# Designing a minibinder against thiamine phosphate synthase

A leucine sits among charged side chains on a helix of thiamine phosphate synthase from Acidobacteriaceae, with a histidine one turn away and several arginines nearby. This patch is the starting site for a 93-residue minibinder. All structures and binding changes described here are computational predictions, not measurements.

Target sequence: MQRYAITDRSMLGSTEPEREQALLAQVVQWVEAGIEWIQLREKDLAAEHMRLLARRVADRAGGSGTKLVINSMPAREALGCGADGVHLPGSTTSPGIEAALALGAIVTVSCHTLSEIEAARDAGAAAALWAPVFGKTMHGAMVQPGTGLAALQRACLAAASMPVFALGGVTTRNAPACVEAGAAGVAGIRIFQSSPVPSHAEQEWQRLKSLQ

Starting binder: SNDDDDDLDEDMSFDEKLKKLKEMIEYYQQVLIDLKEKLKELKEKYKKSGGKDPALKKRIKRLKEEIKDAIELIKSLKKKYEKIKEKKKKEEQ

The two are predicted to dock like this:
Amino acid sequence: MQRYAITDRSMLGSTEPEREQALLAQVVQWVEAGIEWIQLREKDLAAEHMRLLARRVADRAGGSGTKLVINSMPAREALGCGADGVHLPGSTTSPGIEAALALGAIVTVSCHTLSEIEAARDAGAAAALWAPVFGKTMHGAMVQPGTGLAALQRACLAAASMPVFALGGVTTRNAPACVEAGAAGVAGIRIFQSSPVPSHAEQEWQRLKSLQ
Amino acid sequence: SNDDDDDLDEDMSFDEKLKKLKEMIEYYQQVLIDLKEKLKELKEKYKKSGGKDPALKKRIKRLKEEIKDAIELIKSLKKKYEKIKEKKKKEEQ
């Protein structure tokens, strides 16, 4: 199965320098492990900060088999930073996807309905992220229920040849069920996070490559 | 849009905000020094290749753009620092 890692530096340190250094080290680890996709997603950064971070991430991911897409940055700017393309929200219309593709960007799209899957497929998106499959929890309590594996299967069927990544409460234990439903792989933030020192979490996401 | 306390907690004191900004400025100043040193190294390697390494030329171009963005970020952080410093000074009067 393929692995689609999403960044969130806020979980990686207590100061911005610590967060950025840990994020860059994590990107290197993902590239070395052959992770197929990285989405750089860092909310609330000023534009100049996001540009510098995107360039630093692209410098470490560039020239590898790993695809880098930027969340919340225009496609022309993302390409200029050295990324392969952009990740677009589920509210994006087909013209928005097509405009990014016309610039030569790879596009991945968040999808929450079958109509969004069909629109992304027809517009030529490289992949869709279907969420939430298993739900969202906060402080040990579920705050958003998942749509379940049956809904994921319908999304994968509607996607036809377009890859769909399962997102939302995905773990190494439930990832095989996502692939059985038709997903090309799994996406997530915490499932792919690691410290600068190898950990149990790193060993688990390394194993995802071999799952069927 | 992002000129005010975008990277700062609203509950922070002025002194805490200034300390955080100083840490970020010092960090990116060191990043900038390291990038400039790397650019010098790559330019020397490119010269030794006779100017015939397209991958190295592309790397140099990207590094120059990275340096430009680091300079812009440092300027922005310094502006925020001075703005907060002036706010602190006015409240102490």
């Amino acid at each position: 199965m393929q692995r689609y890692a999403i960044t969130d530096r806020s979980m990686l340190g207590s100061t911005e320098p610590e967060r950025e250094q840990a994020l860059l080290a994590q990107v290197v680890q993902w590239v070395e492990a052959g992770i197929e996709w990285i989405q750089l997603r860092e909310k609330d950064l000023a534009a100049e900060h996001m540009r510098l971070l995107a360039r630093r991430v692209a410098d470490r991911a560039g020239g590898s088999g790993t695809k880098l897409v930027i969340n919340s940055m225009p496609a022309r700017e993302a390409l200029g930073c050295g990324a392969d393309g952009v990740h677009l929200p589920g509210s994006t219309t087909s013209p928005g996807i097509e405009a990014a593709l016309a610039l030569g960007a790879i596009v991945t799209v968040s999808c929450h309905t079958l109509s969004e899957i069909e629109a992304a497929r027809d517009a030529g998106a490289a992949a869709a992220l279907w969420a939430p499959v298993f739900g969202k929890t906060m402080h040990g309590a579920m705050v958003q229920p998942g749509t379940g594996l049956a809904a994921l299967q319908r999304a994968c069927l509607a996607a036809a040849s377009m890859p769909v990544f399962a997102l939302g409460g995905v773990t190494t234990r439930n990832a095989p069920a996502c692939v059985e439903a038709g997903a090309a792989g799994v996406a997530g933030i915490r499932i792919f996070q690691s410290s600068p020192v190898p950990s149990h979490a790193e060993q688990e996401w390394q194993r995802l490559k071999s799952l069927q | 849009s992002n000129d005010d306390d975008d990277d700062l907690d609203e509950d922070m004191s002025f002194d805490e905000k200034l300390k955080k900004l100083k840490e970020m400025i010092e960090y990116y100043q060191q990043v900038l020094i390291d990038l400039k040193e790397k650019l010098k190294e790559l330019k020397e390697k490119y010269k030794k290749s006779g100017g015939k390494d397209p991958a190295l030329k592309k790397r140099i171009k990207r590094l120059k753009e990275e340096i430009k963005d680091a300079i812009e970020l440092i300027k922005s952080l310094k502006k925020k620092y001075e703005k907060i410093k002036e706010k602190k000074k006015k409240e102490e009067q």

On the binder's first helix, Y27 hydrogen-bonds to target R56, and Y28 bonds to target E20 and H49 while resting against the leucine, L52. On its second helix, A70 and L73 meet target L52 and H49, respectively, and E65, D69 and E72 pair with target R51 and R55. Each design is made from, and compared with, the best so far, called the template.

## 1. R62I, E66Q and A70I

Within the binder, R62I, E66Q and A70I decrease predicted affinity. On the second helix, I62 rests against target D59, Q66 removes a negative charge near that aspartate, and I70 keeps the contact with target L52. The contacts show no obvious defect, although a branched isoleucine may fit poorly where alanine sufficed. The template stays.

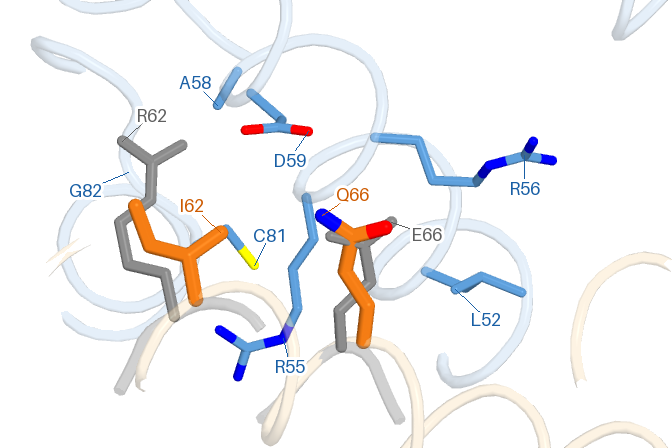
R62I and E66Q near target R55, R56 and D59, with old side chains gray, new ones orange and target residues blue. The close-ups each come from a single predicted structure, whose polar contacts are dashed; some don't hold up in repeat predictions, and the text doesn't count them.

## 2. D6A, D9E and S13T

Engineered into the template, D6A, D9E and S13T tighten predicted binding. All lie in the binder's N-terminal loop. D6 only grazed target D44, and none of the new residues makes lasting contact. Removing an acid near another acid might help, but the contacts do not explain the gain. This design becomes the template.

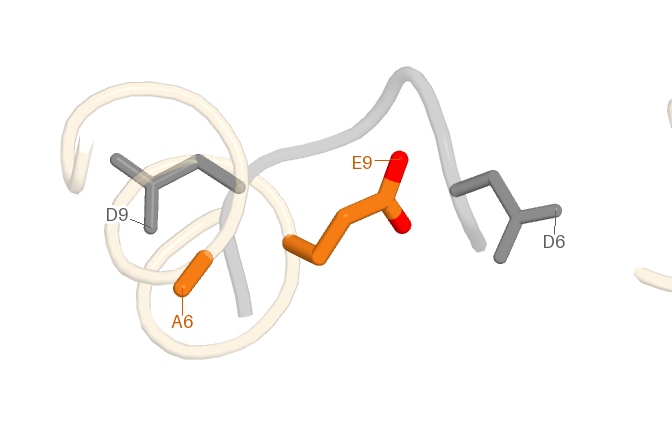
D6A and D9E, with the old binder overlaid on the new pose and no target residue near enough to draw.

## 3. S1Y, Y27L and E66D

With S1Y, Y27L and E66D applied, binding is presumably reduced. Binder Y27 lay against target P17 and Q21 and hydrogen-bonded to R56, which leucine cannot do with its side chain. The binder relocates: L27 meets target L114 and W130, Y1 meets target M11 and R190, and D66 is left free. Losing the tyrosine plausibly contributes, and the mutations are dropped.

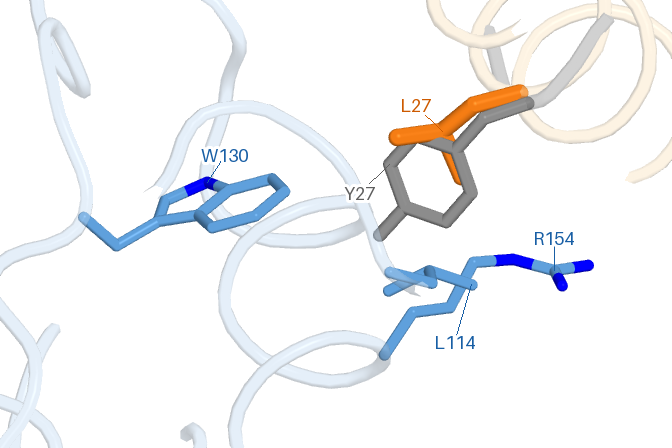
Y27L near target L114 and W130, with the old binder overlaid on the new pose.

## 4. S1G, K20E and S76H

If the binder undergoes S1G, K20E and S76H, its complex is expected to form less readily. Position 1 remains free, but K20E puts an acid near target E16. S76H replaces a small hydrogen-bond partner of target E48 with a ring that only brushes A46 and E48. Either repulsion or bulk could explain the shifted pose. The template is retained.

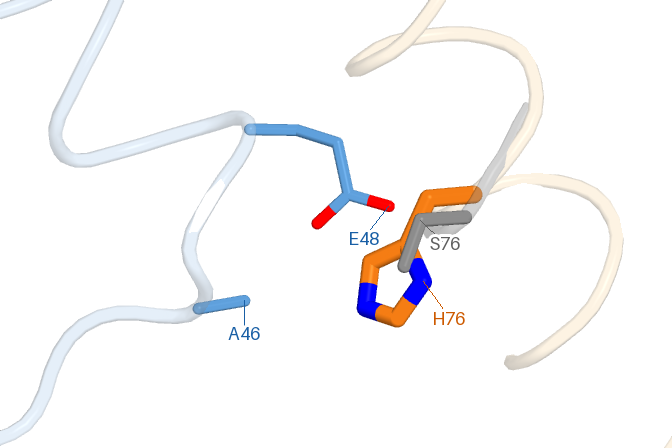
S76H beside target A46 and E48.

## 5. Y28R, E65D and E66R

Following Y28R, E65D and E66R, the binder is predicted to bind far less tightly. It docks elsewhere, with R28 bonding to target Q29, R66 pairing with target E32, and D65 making no contact. Arginine probably cannot reproduce the way Y28 combines a ring against target L52 with hydrogen bonds to E20 and H49. The design is set aside.

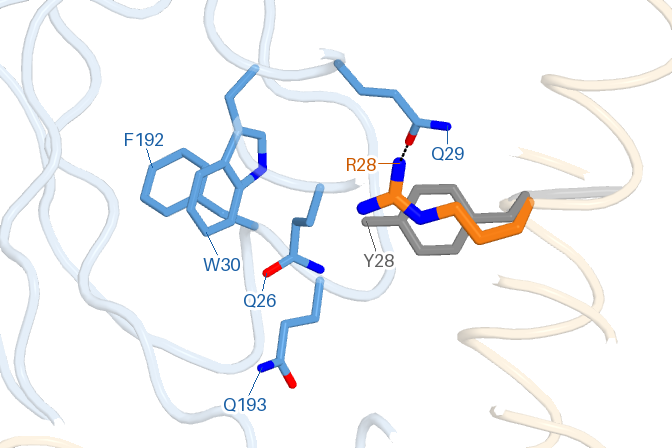
Y28R near target Q29 and W30, with the old binder overlaid on the new pose.

## 6. D5E, Y28R and E65D

The calculations indicate that D5E, Y28R and E65D strongly disfavor complex formation. No reliable docking emerges, even with binder E66 intact. Since D5 made no lasting contact and E65 only skimmed target R55, the loss of Y28 is again the likeliest cause, though it is not isolated. The template is unchanged.

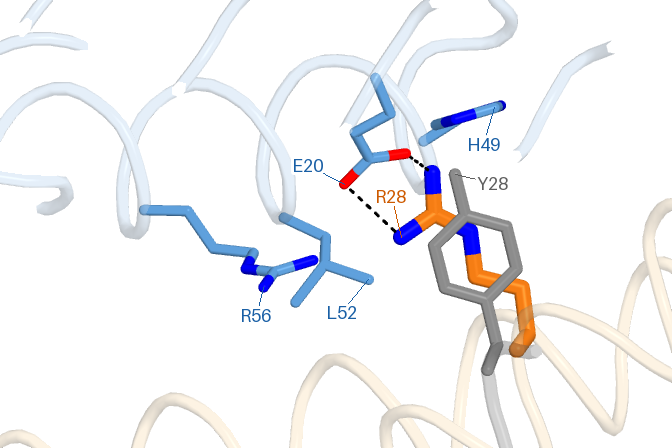
Y28R among target E20, H49, L52 and R56.

## 7. D5R, E66Y and D69Q

Within the binder, D5R, E66Y and D69Q sharply decrease predicted affinity, and the model cannot place it with confidence. Binder D69 formed salt bridges with target R51 and R55, and E66 lay against R55. The mutations remove three acids, add an arginine to the loop and bring a large ring to the interface, so charge and crowding cannot be separated. None is kept.

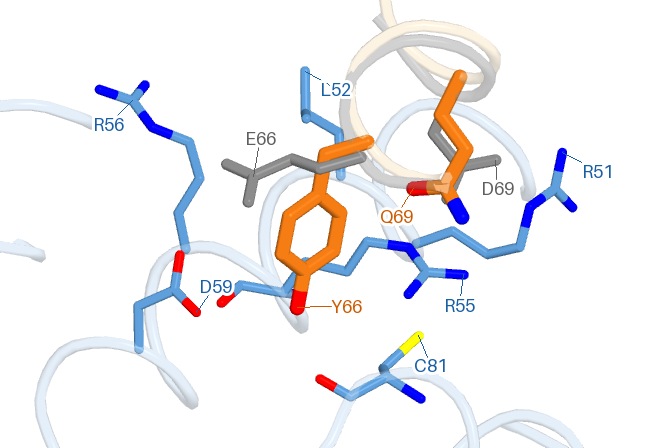
D69Q and E66Y near target R51, L52 and R55, with the variant overlaid on the earlier pose.

## 8. S1D, N2T and E65Y

Engineered into the template, S1D, N2T and E65Y roughly preserve predicted binding. The two terminal residues stay clear of the target, while Y65 leans on target R55, which the glutamate scarcely reached. Position 65 appears peripheral and able to do without its charge. With no clear gain, the template stands.

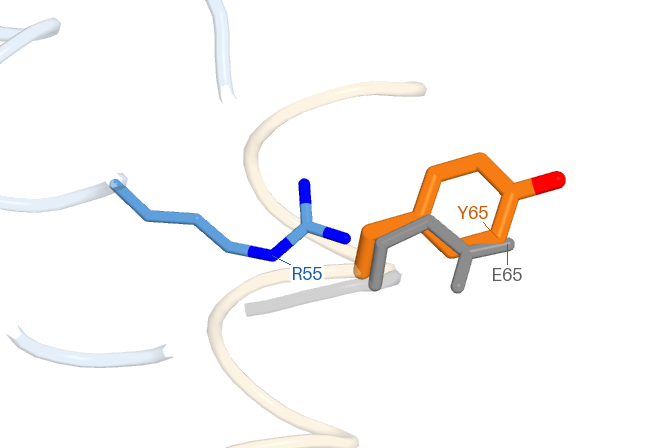
E65Y beside target R55.

## 9. E65G, D69A and K83R

With E65G, D69A and K83R applied, binding is presumably enhanced. On the second helix, A69 gives up the salt bridges to target R51 and R55 but still touches L52. G65 remains marginal, R83 stays free, and binder K20 gains a salt bridge with target E16.

The D69 bridges are therefore dispensable here, and their loss alone is unlikely to explain design 7. Exposed ion pairs often contribute little, and a methyl group may suit the target's leucine better than a carboxylate. All three mutations enter the template.

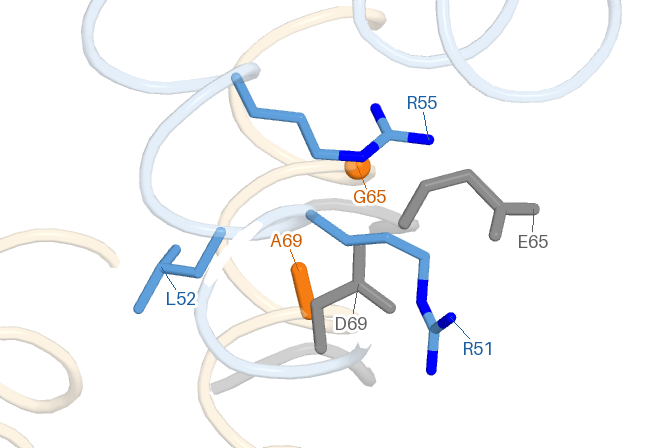
D69A and E65G facing target R51, L52 and R55.

## 10. Y27F, R62Y and L73G

If the binder undergoes Y27F, R62Y and L73G, its complex is expected to form much less readily. F27 lacks the hydroxyl for bonding to target R56, Y62 gives up a salt bridge with target D59, and G73 has no side chain to cover target E48, H49 and L52. With both helices probably less well anchored, the binder moves, bringing F27 to target L114 and W130. The template stays.

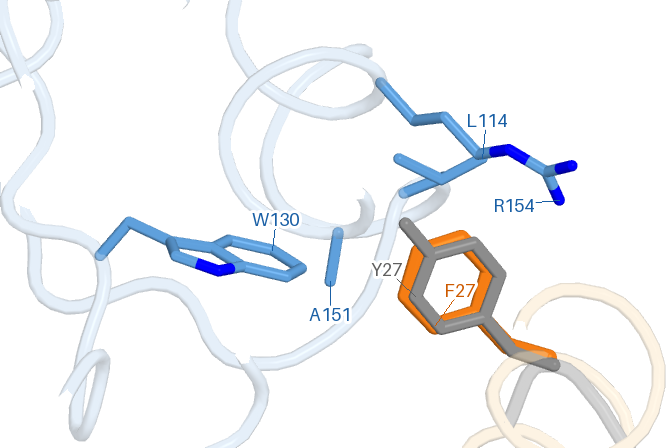
Y27F near target L114, W130 and R154, with the old binder overlaid on the new pose.

## 11. K20Q, V31D and L73H

Following K20Q, V31D and L73H, the binder is predicted to bind far less tightly, with no dependable pose. Q20 cannot form the salt bridge to target E16, and polar residues replace V31, which lay against target R56, and L73. An aspartate might seem suited to arginine, but valine may be serving as a nonpolar support. These mutations are discarded.

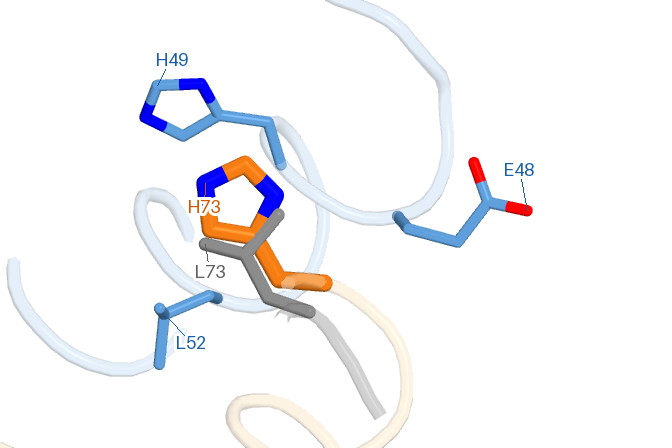
L73H beside target E48, H49 and L52.

## 12. V31P, A70L and L73Y

The calculations indicate that V31P, A70L and L73Y strongly disfavor complex formation. Again the binder's placement is unresolved. Proline is liable to distort the first helix, while larger side chains at 70 and 73 may crowd target L52. Any of these could be responsible, and the template is retained.

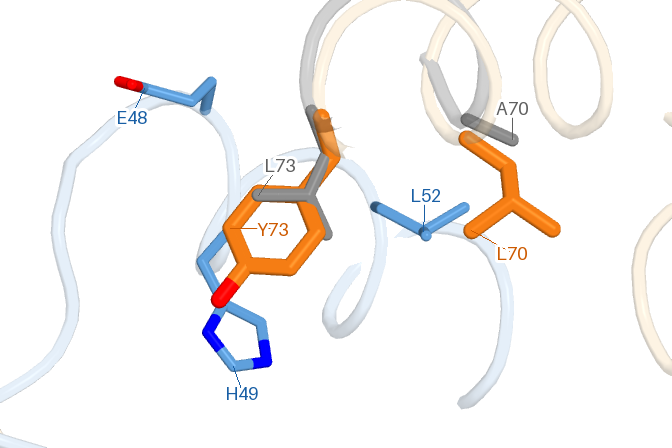
L73Y and A70L near target E48, H49 and L52, with the variant overlaid on the earlier pose.

## 13. K20D, E66L and L73H

Within the binder, K20D, E66L and L73H leave predicted affinity about the same. The pose, however, is different: D20 and H73 lose contact with the target, and L66 meets target P95 and E98. The result thus describes another interface and does not show that histidine can replace L73 at the original site. The design is not adopted.

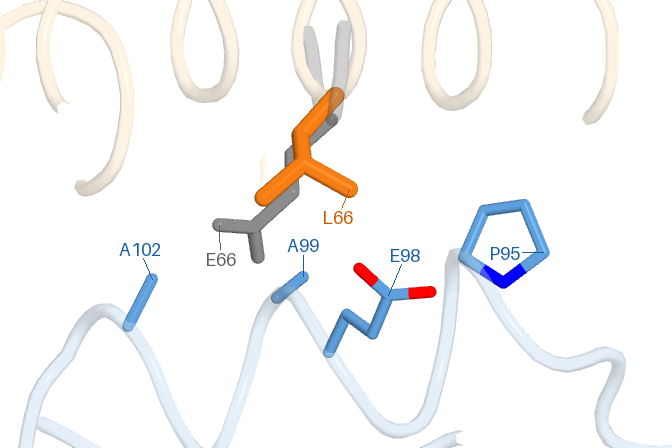
E66L near target P95 and E98, with the old binder overlaid on the new pose.

## 14. E10P, R62I and S76A

Engineered into the template, E10P, R62I and S76A tighten predicted binding. I62 and A76 keep touching target D59 and E48, respectively, but without the former salt bridge and hydrogen bond. Binder K20 and E72 also lose their ion pairs. Meanwhile binder D7 settles against target L45 and hydrogen-bonds to the backbone of D44 and A46.

P10 makes no lasting contact, but it may stiffen the loop in a useful shape. R62I also appeared in design 1, so its effect seems to depend on the surrounding sequence, or its companions there were at fault. This design becomes the template.

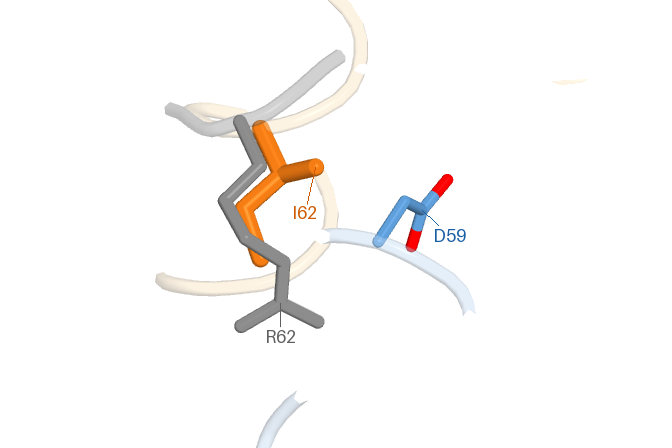
R62I beside target D59.

## 15. M24K, Y28V and I62F

With M24K, Y28V and I62F applied, binding is presumably much reduced. V28 loses the hydrogen bonds to target E20 and H49 and hardly reaches L52. K24 leaves target E16 for H49, and F62 spreads over target A58, D59 and G82. The pose shifts, taking binder D7 away from target D44 and L45 and toward the like-charged E16. The result again points to Y28, without isolating it, and the template stands.

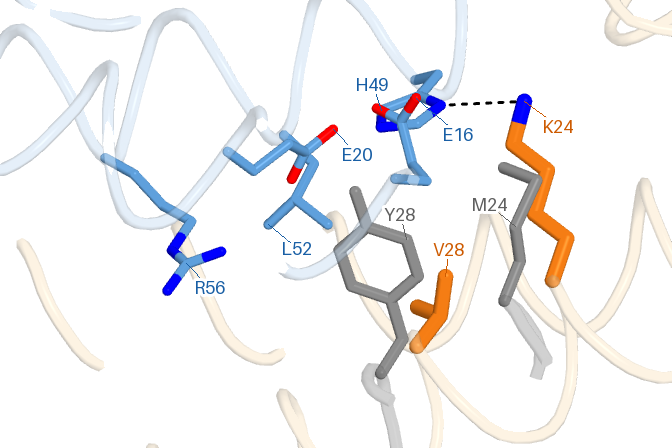
Y28V and M24K near target E16, E20, H49 and L52.

## 16. L8F, K19N and E26K

If the binder undergoes L8F, K19N and E26K, its complex is expected to form about as readily. None of these loop and first-helix positions holds contact with the target before or after. Binder E9 gains a salt bridge with target R19 to no clear benefit, and the mutations are not kept.

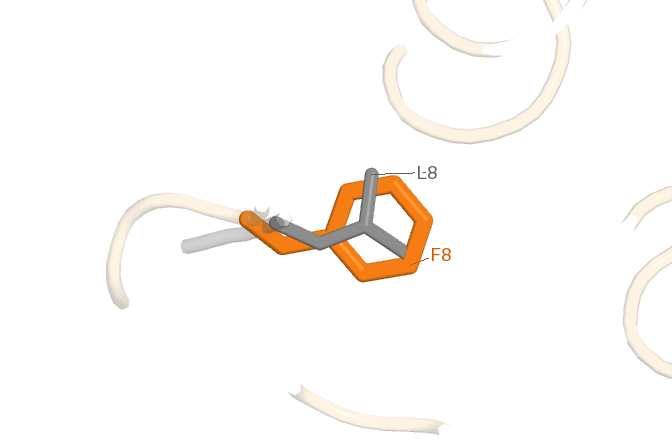
L8F, with the old binder overlaid on the new pose and no target residue near enough to draw.

## What the target asks of a binder

Design 14 is the best overall, with a confidently modelled interface and far better predicted binding than the start. It carries D6A, D9E, E10P, S13T, R62I, E65G, D69A, S76A and K83R.

Final sequence: SNDDDADLEPDMTFDEKLKKLKEMIEYYQQVLIDLKEKLKELKEKYKKSGGKDPALKKRIKILKGEIKAAIELIKALKKKYERIKEKKKKEEQ

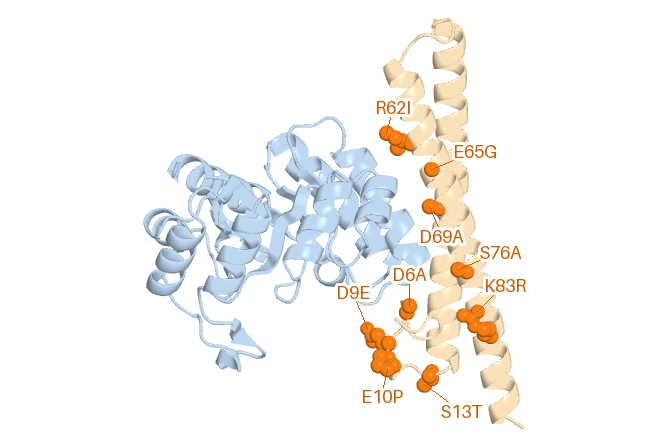
The final complex, with the target pale blue, the binder pale orange and mutated side chains as orange spheres.

Because mutations come in groups, individual preferences remain inferences. On the first helix, the predictions favor tyrosines at 27 and 28, whose rings lie against target P17 and L52, respectively, and whose hydroxyls can reach R56, E20 and H49. Nonpolar M24 and V31 flank them.

On the second helix, they favor a compact nonpolar surface around target L52: alanines at 69 and 70 and leucine at 73. Alanine at 76 fits beside target E48, and isoleucine at 62 beside target D59, with which binder R59 pairs. Binder E66 is worth retaining against target R55, since no design replacing it improves. In the loop, A6 and D7 extend the interface to target D44, L45 and A46, perhaps helped by P10.

The predictions argue against replacing either tyrosine or L73, placing an acid or proline at 31, or adding bulk at 70 or 76. Despite the site's many charges, they favor close fit and well-placed hydrogen bonds over preserving every salt bridge.